User: The target is a nucleotidyltransferase from Bacteroidales.

Target sequence: MKLIELNLQRILDLCRKHKVKTLSVFGSILTDRFNDQSDVDLLVDFEPIDHDTFDYVGNYFDLKDSLEQLFNRKVDLIEYGKNLNPIFKALVDKKKQLIYG

Starting nanobody, numbered sequentially: EVQLLESGGGLVQAGDSLRLSCAASGRTFDILLLGWFRQAPGKEREFVAAINWSKGSTYYADSVKGRFTISRDNAKNTVYLQMNSLKPEDTAIYYCAAIGLRDHVLSTSPHGWAYWGQGTQVTVSS

Structure prediction before any mutation:
């Protein structure tokens, strides 16, 4: 995970700015198949926020765009929660790695 | 329970414009995000554009920025996708989709989108 280690301070700063509770990596970045063409797969859980007083959707897309700029590649940013597809959730829960929170 | 109904697809020439509509009904006050995905033959569904239902801010995939515009008519609970400068690679089934406000899973992949329309075909010939 050299990409994460090289950028760790900036990732932590983005997480604080965007009210992230936890951020985890999953997918190919945890394997030897990860390369310069690979997407970065991230699971995000946000702090509980009132949608009426905070632009939750805008915050999500701003975070995604900032991470894509930071990593210079596509980022698959998926919000982690109870309504995440159960089969997908079971797979990523076994193979995810926490990087913030 | 939100129901989504797309319309406006068809056959057009490269360079033409086309406007898709998505009519939302049911518990439309529970919508957080409404948008469009497309699926070309032999490919997976890909994100195209989305609009924040309450705030109106818009988001686009890089492949359509500058050519497509998403908008909403609040009086009609309808979202539009204006597609300009169409290319043969824009040929796909276009799906309207929504993320609900409660227990949302924000994503630009299909995983978090709870409500889907039936799709409308857009074919762009050269």

Model: All structures and binding outcomes here are computed, not measured.

User: Is Y59F/S107K predicted to raise, lower or preserve binding?

Model: To lower it sharply. In the binder's CDR2, F59 still rests against target V57, G58 and F61, but lacks the hydroxyl that bonds Y59 to G58's backbone. In CDR3, K107 packs against target I78, which serine only grazes. These modest changes don't explain so large a drop.

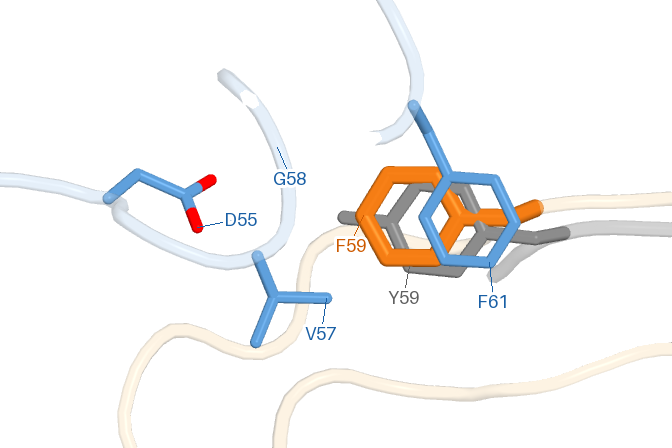
Y59F near target V57, G58 and F61, with the old side chain gray, the new one orange and target residues blue. Each close-up shows one of several predicted models, with close polar atoms joined by dashes; only those that persist from model to model count as bonds in the text.

User: Is the L33M/H104Q variant a poorer predicted binder than the starting design?

Model: Yes, far poorer, with no reliable pose. In CDR1, L33 touches target V57 and F61. In CDR3, H104 hydrogen-bonds to target H51 and E79 and leans on Y56. Glutamine may be unable to replace a ring that does both jobs, though methionine could also be responsible.

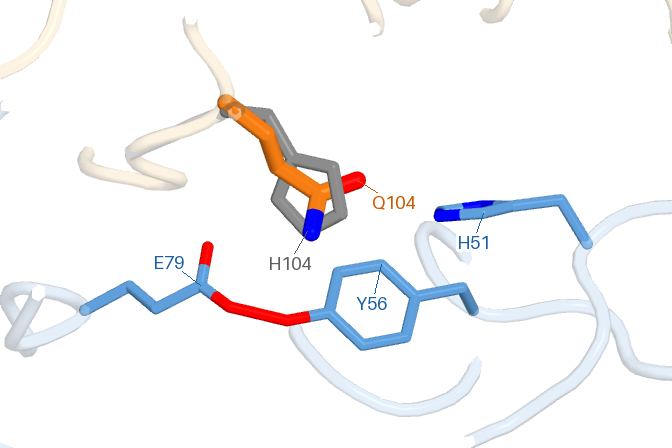
H104Q with target H51, Y56 and E79.

User: Would you expect L106F/S107G/T108R to loosen the binder's hold?

Model: Yes, greatly: the prediction finds no convincing complex. Binder L106 nestles among target Y56, V57, Y60 and E79 while its backbone bonds to E79, and T108 lies against target F61 and K64. Phenylalanine may crowd that site, glycine may slacken the loop, and arginine could repel K64.

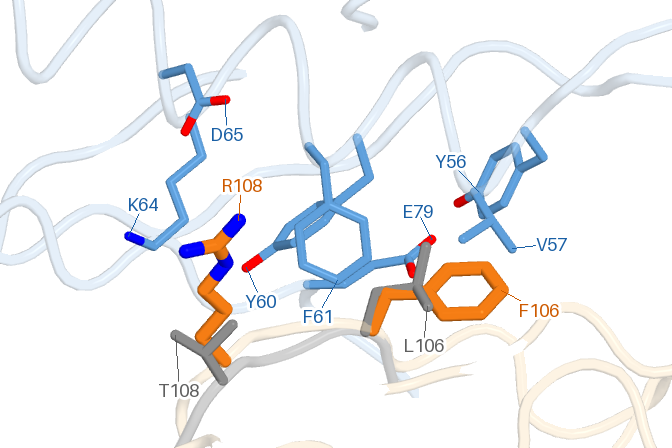
L106F and T108R near target Y56, Y60, F61 and K64.

User: Does the L32W/L106Y/S107A variant bind more tightly or more loosely in the model?

Model: Much more loosely, and its placement is uncertain. Large rings replace binder L32, which touches target V57, and the closely surrounded L106, while alanine removes a hydroxyl from the lightly engaged 107. Excess bulk is a plausible cause.

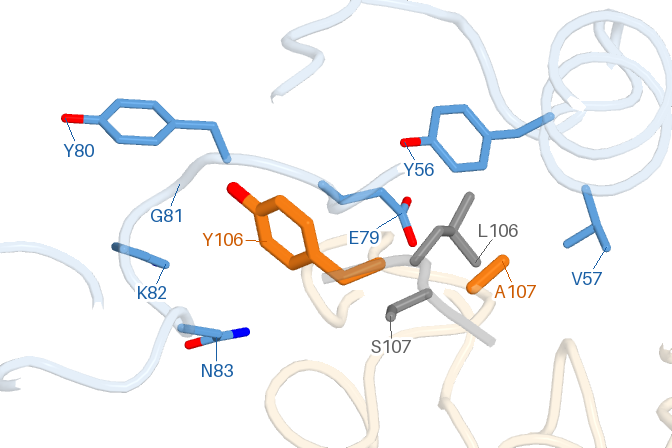
L106Y and S107A near target Y56, V57 and E79.

User: Does S57Y/Y59E make this a weaker predicted binder?

Model: Yes, far weaker, without a dependable pose. Binder S57 only brushes target D55, whereas Y59 covers target V57, G58 and F61. Glutamate probably suits that nonpolar patch badly, although the added tyrosine may also interfere.

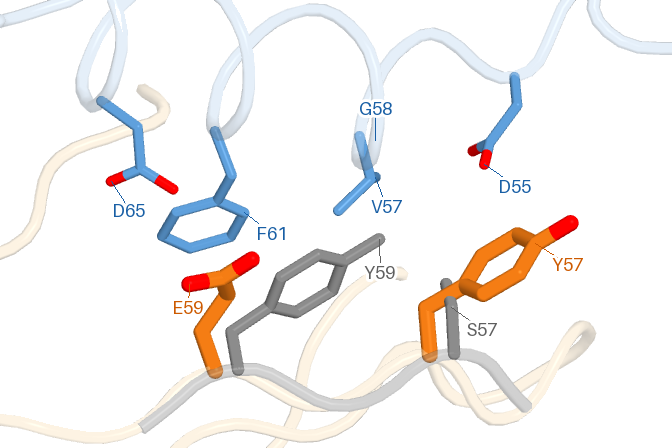
Y59E and S57Y near target D55, V57, G58 and F61.

User: What is S57D/Y59F/S109D predicted to do to binding?

Model: Lower it steeply, leaving no trustworthy complex. Binder 59 again loses its hydroxyl, and aspartates replace serines that skim target D55 and I78. The first could repel D55, and the second the acidic D76 near I78.

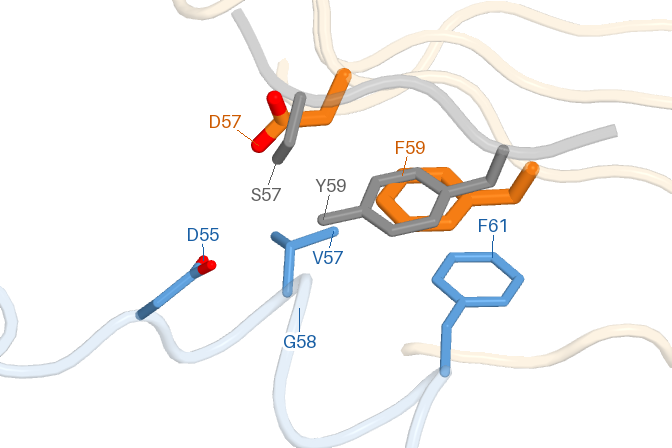
Y59F and S57D near target D55, V57, G58 and F61.

User: Is the K55A/L106F variant a poorer binder in the prediction?

Model: Yes, by a wide margin, and no pose is convincing. Alanine removes a CDR2 positive charge lying loosely by target H51, F54 and D55. An aromatic ring at binder 106 again accompanies a large loss, suggesting the site fits leucine better, though that swap never appears alone.

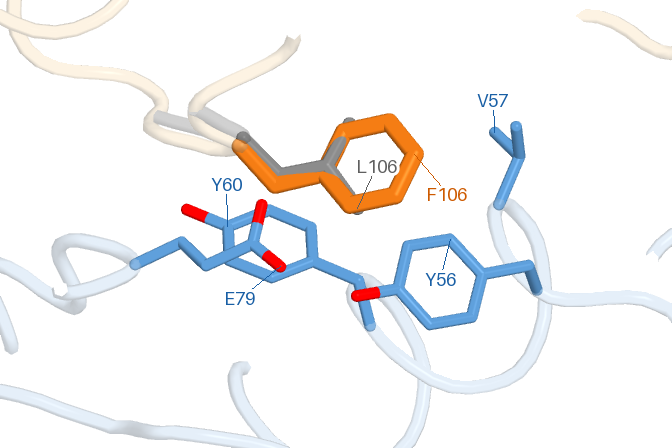
L106F among target Y56, V57, Y60 and E79.

User: Would you expect L33F/Y59S to loosen the hold?

Model: Yes, the modelled hold is far looser, with no settled pose. Binder L33 and Y59 share target V57 and F61. Enlarging one while shrinking the other likely spoils their joint fit.

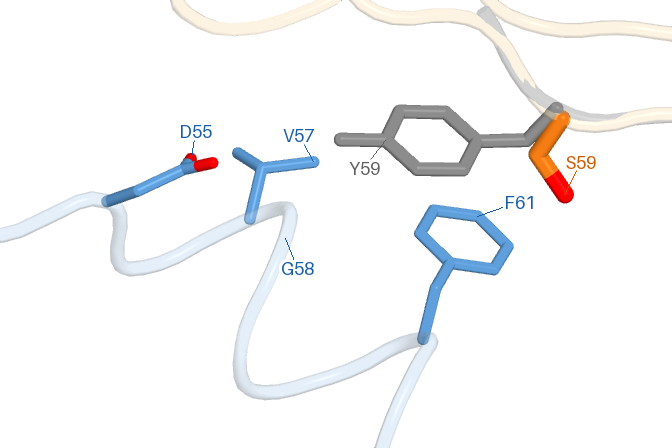
Y59S, laid onto the earlier design's pose, with target V57, G58 and F61.

User: Is K55R/D103N predicted to bind more tightly or more loosely?

Model: More tightly, so this variant becomes the current lead. Where lysine makes only glancing contact, binder R55 hydrogen-bonds to the backbone of target H51 and packs against D55, plausibly thanks to its broad guanidinium group. Binder 103 loses its backbone bond to target N83, but H104 picks one up, and V105 gains contact with target E79. Either swap could drive the gain.

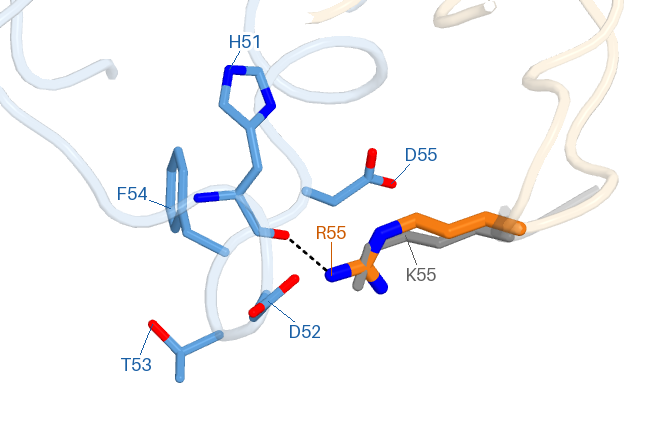
K55R beside target H51, F54 and D55.

User: Does Y59I/N103K/H104S weaken predicted binding relative to the current lead?

Model: Yes, severely, and the complex cannot be placed reliably. Binder N103 hardly touches target N83, so the likelier costs are the two lost rings: Y59 over target V57 and F61, and H104, whose links to target H51, Y56 and E79 serine is probably too short to keep.

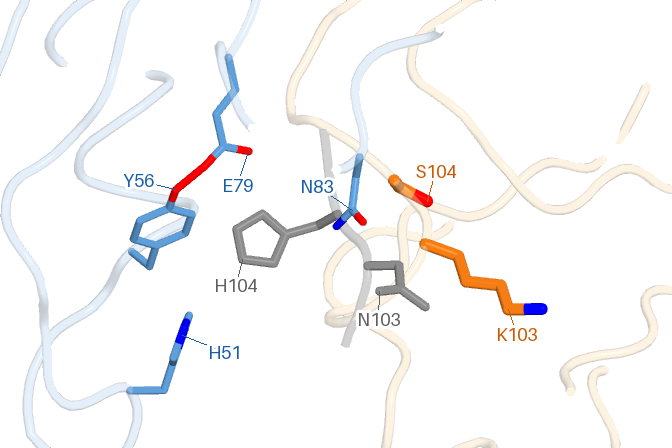
H104S and N103K with target H51, Y56, E79 and N83.

User: Does V105F/S107H raise, lower or preserve computed binding?

Model: It lowers it greatly, with no credible pose. In the current lead, binder V105 fits against target E79, N83 and L84, and S107 against I78. Rings on both sides of L106 may keep this stretch from lying close to the target.

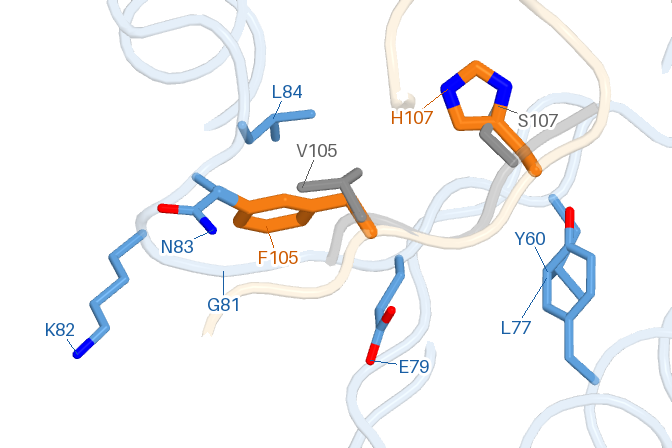
V105F and S107H near target L77, E79, N83 and L84.

User: Is the S109Q/H111F variant a poorer predicted binder than the current lead?

Model: No, a better one, and it takes over as lead. Both original CDR3 residues merely graze target I78. The longer Q109 reaches target D76 with a hydrogen bond, and F111 packs against the hydrophobic I78 and F88. These gains seem to outweigh the lost contacts of binder V105, S107 and T108 with target E79, I78 and Y60, respectively.

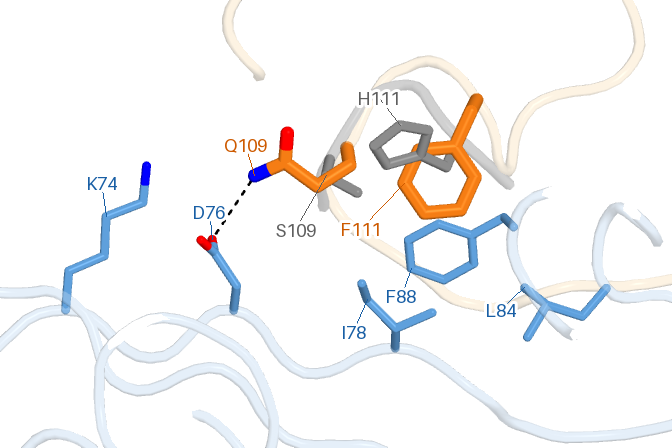
H111F and S109Q with target D76, I78 and F88.

User: Would you expect R55D/Y59L to loosen the hold?

Model: Yes, drastically in the prediction, which yields no reliable pose. In the current lead, binder R55 forms a salt bridge with target D55 and bonds to the backbone of H51 and F54. Aspartate would turn that attraction into repulsion, while leucine removes the Y59 ring from target V57, G58 and F61.

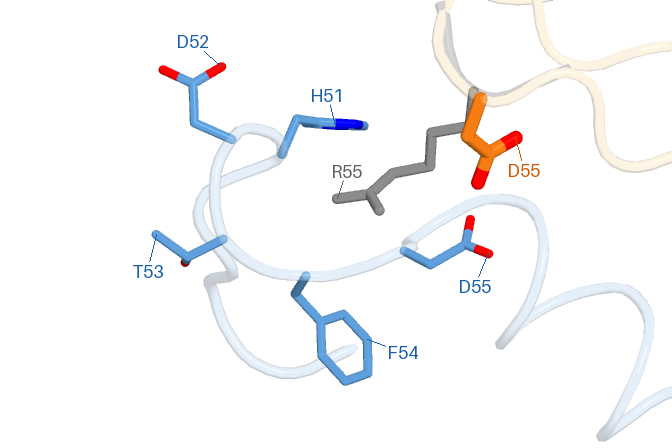
R55D, laid onto the earlier design's pose, near target H51, F54 and D55.

User: Does the S107T/F111L/A114G variant bind more tightly or more loosely in the model?

Model: More tightly, making it the current lead. Binder T107 hydrogen-bonds to the backbone of target L77 and packs against I78, firmer contact than serine makes, perhaps through its extra methyl. L111 keeps target I78 and F88, so no ring seems necessary there. Position 114 has no stable target contact either way.

Binder V105 and T108 regain their lost contacts and Q109 adds target I78, while R55 gives up its bonds to the target backbone and L32 loses target H51. No single swap can take the credit.

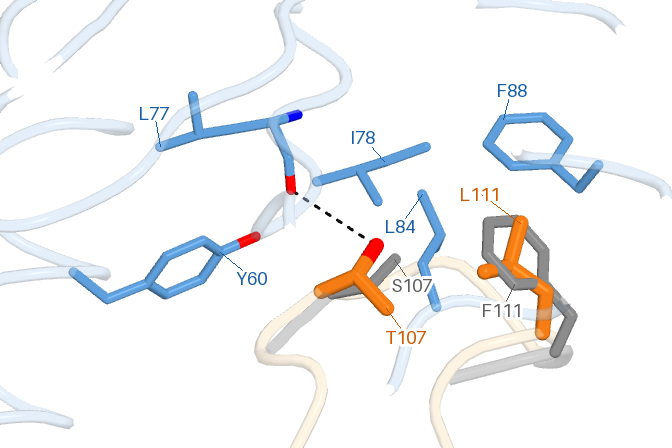
F111L and S107T with target L77, I78 and F88.

User: Does N52K/R55F make this a weaker predicted binder?

Model: Yes, much weaker. Binder K52 forms a salt bridge with target D55, which asparagine barely reaches, but F55 loses arginine's salt bridge and packing and makes no lasting contact. Moving the charge apparently does not replace what arginine provides.

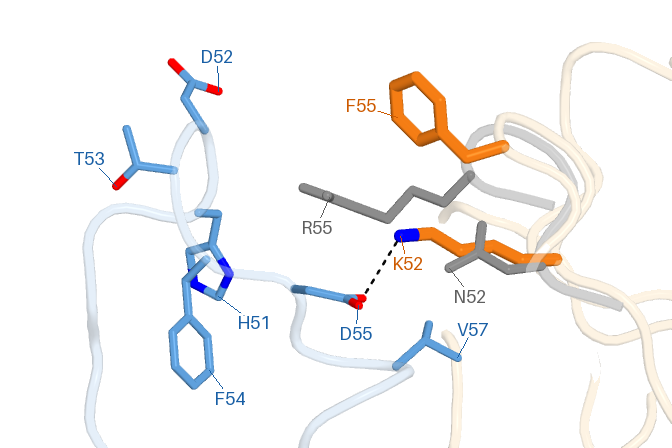
R55F and N52K near target D55 and V57.

User: How is Y59I/Q109R predicted to affect binding?

Model: It lowers it, though less drastically. Binder R109 trades glutamine's hydrogen bond for salt bridges with target D41 and D76. However, I59 keeps only target F61 and loses V57, binder framework residue F47 loses F61, and T108 loses target Y60 and K64. Those losses may outweigh the new charge pairs, so arginine's own effect is unresolved.

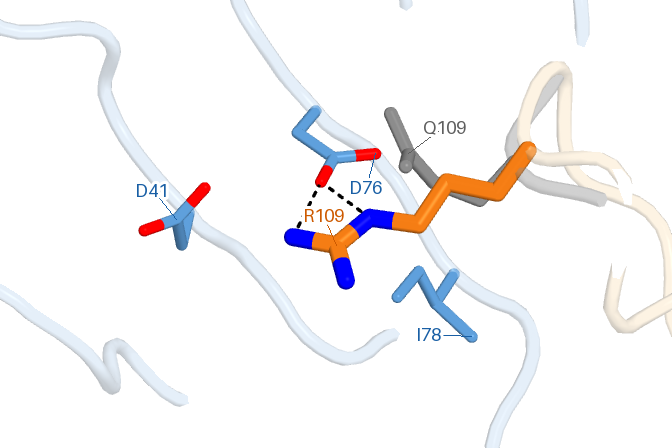
Q109R with target D41, D76 and I78.

User: Is the R55K/T108P variant a poorer predicted binder than the current lead?

Model: Yes, far poorer, with no dependable pose. Lysine keeps the charge of binder R55, which pairs with target D55, and is tolerated in the starting design. Proline is therefore the likelier culprit: it lacks a backbone NH and constrains the loop just where T108 bonds through its backbone to target Y60 and touches F61 and K64.

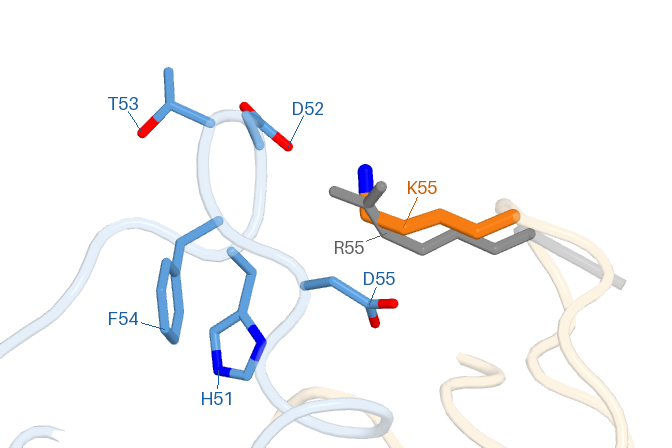
R55K near target H51, F54 and D55.

User: Which design comes out best, and what does this target want from a binder?

Model: The best carries K55R/D103N/S107T/S109Q/H111L/A114G. It has a confidently modelled interface and far better predicted binding than the start.

Final sequence: EVQLLESGGGLVQAGDSLRLSCAASGRTFDILLLGWFRQAPGKEREFVAAINWSRGSTYYADSVKGRFTISRDNAKNTVYLQMNSLKPEDTAIYYCAAIGLRNHVLTTQPLGWGYWGQGTQVTVSS

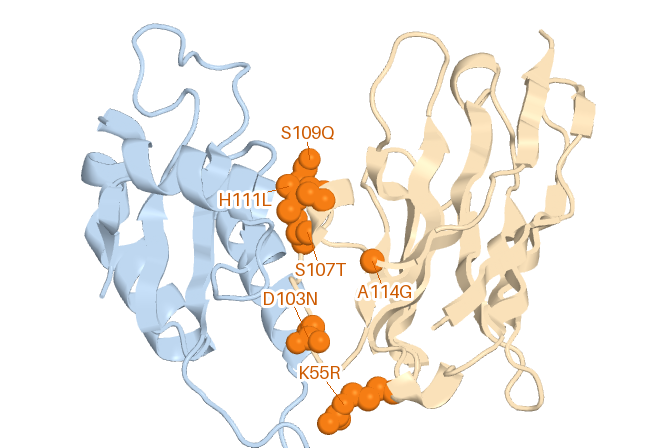
The final complex, target pale blue and binder pale orange, with side chains that differ from the start as orange spheres.

The predictions favor a CDR3 lying close along the target's strand from D76 to E79. At its core are binder H104, bonding to target E79, a compact V105, and L106, packed against the target's helix with its backbone paired to E79. They also favor small threonines at binder 107 and 108, a hydrogen-bonding glutamine at 109 facing target D76, and leucine or phenylalanine at 111 over target I78 and F88.

Outside CDR3, they favor nonpolar cover of target V57 and F61 from binder L32, L33, F47 and Y59, plus arginine at binder 55 facing target D55. Every variant replacing Y59 fares worse.

They disfavor rings at binder 105 through 107, loss of H104, proline at 108, and acidic side chains facing target D55. Since swaps always come in groups, these preferences are inferences about each position.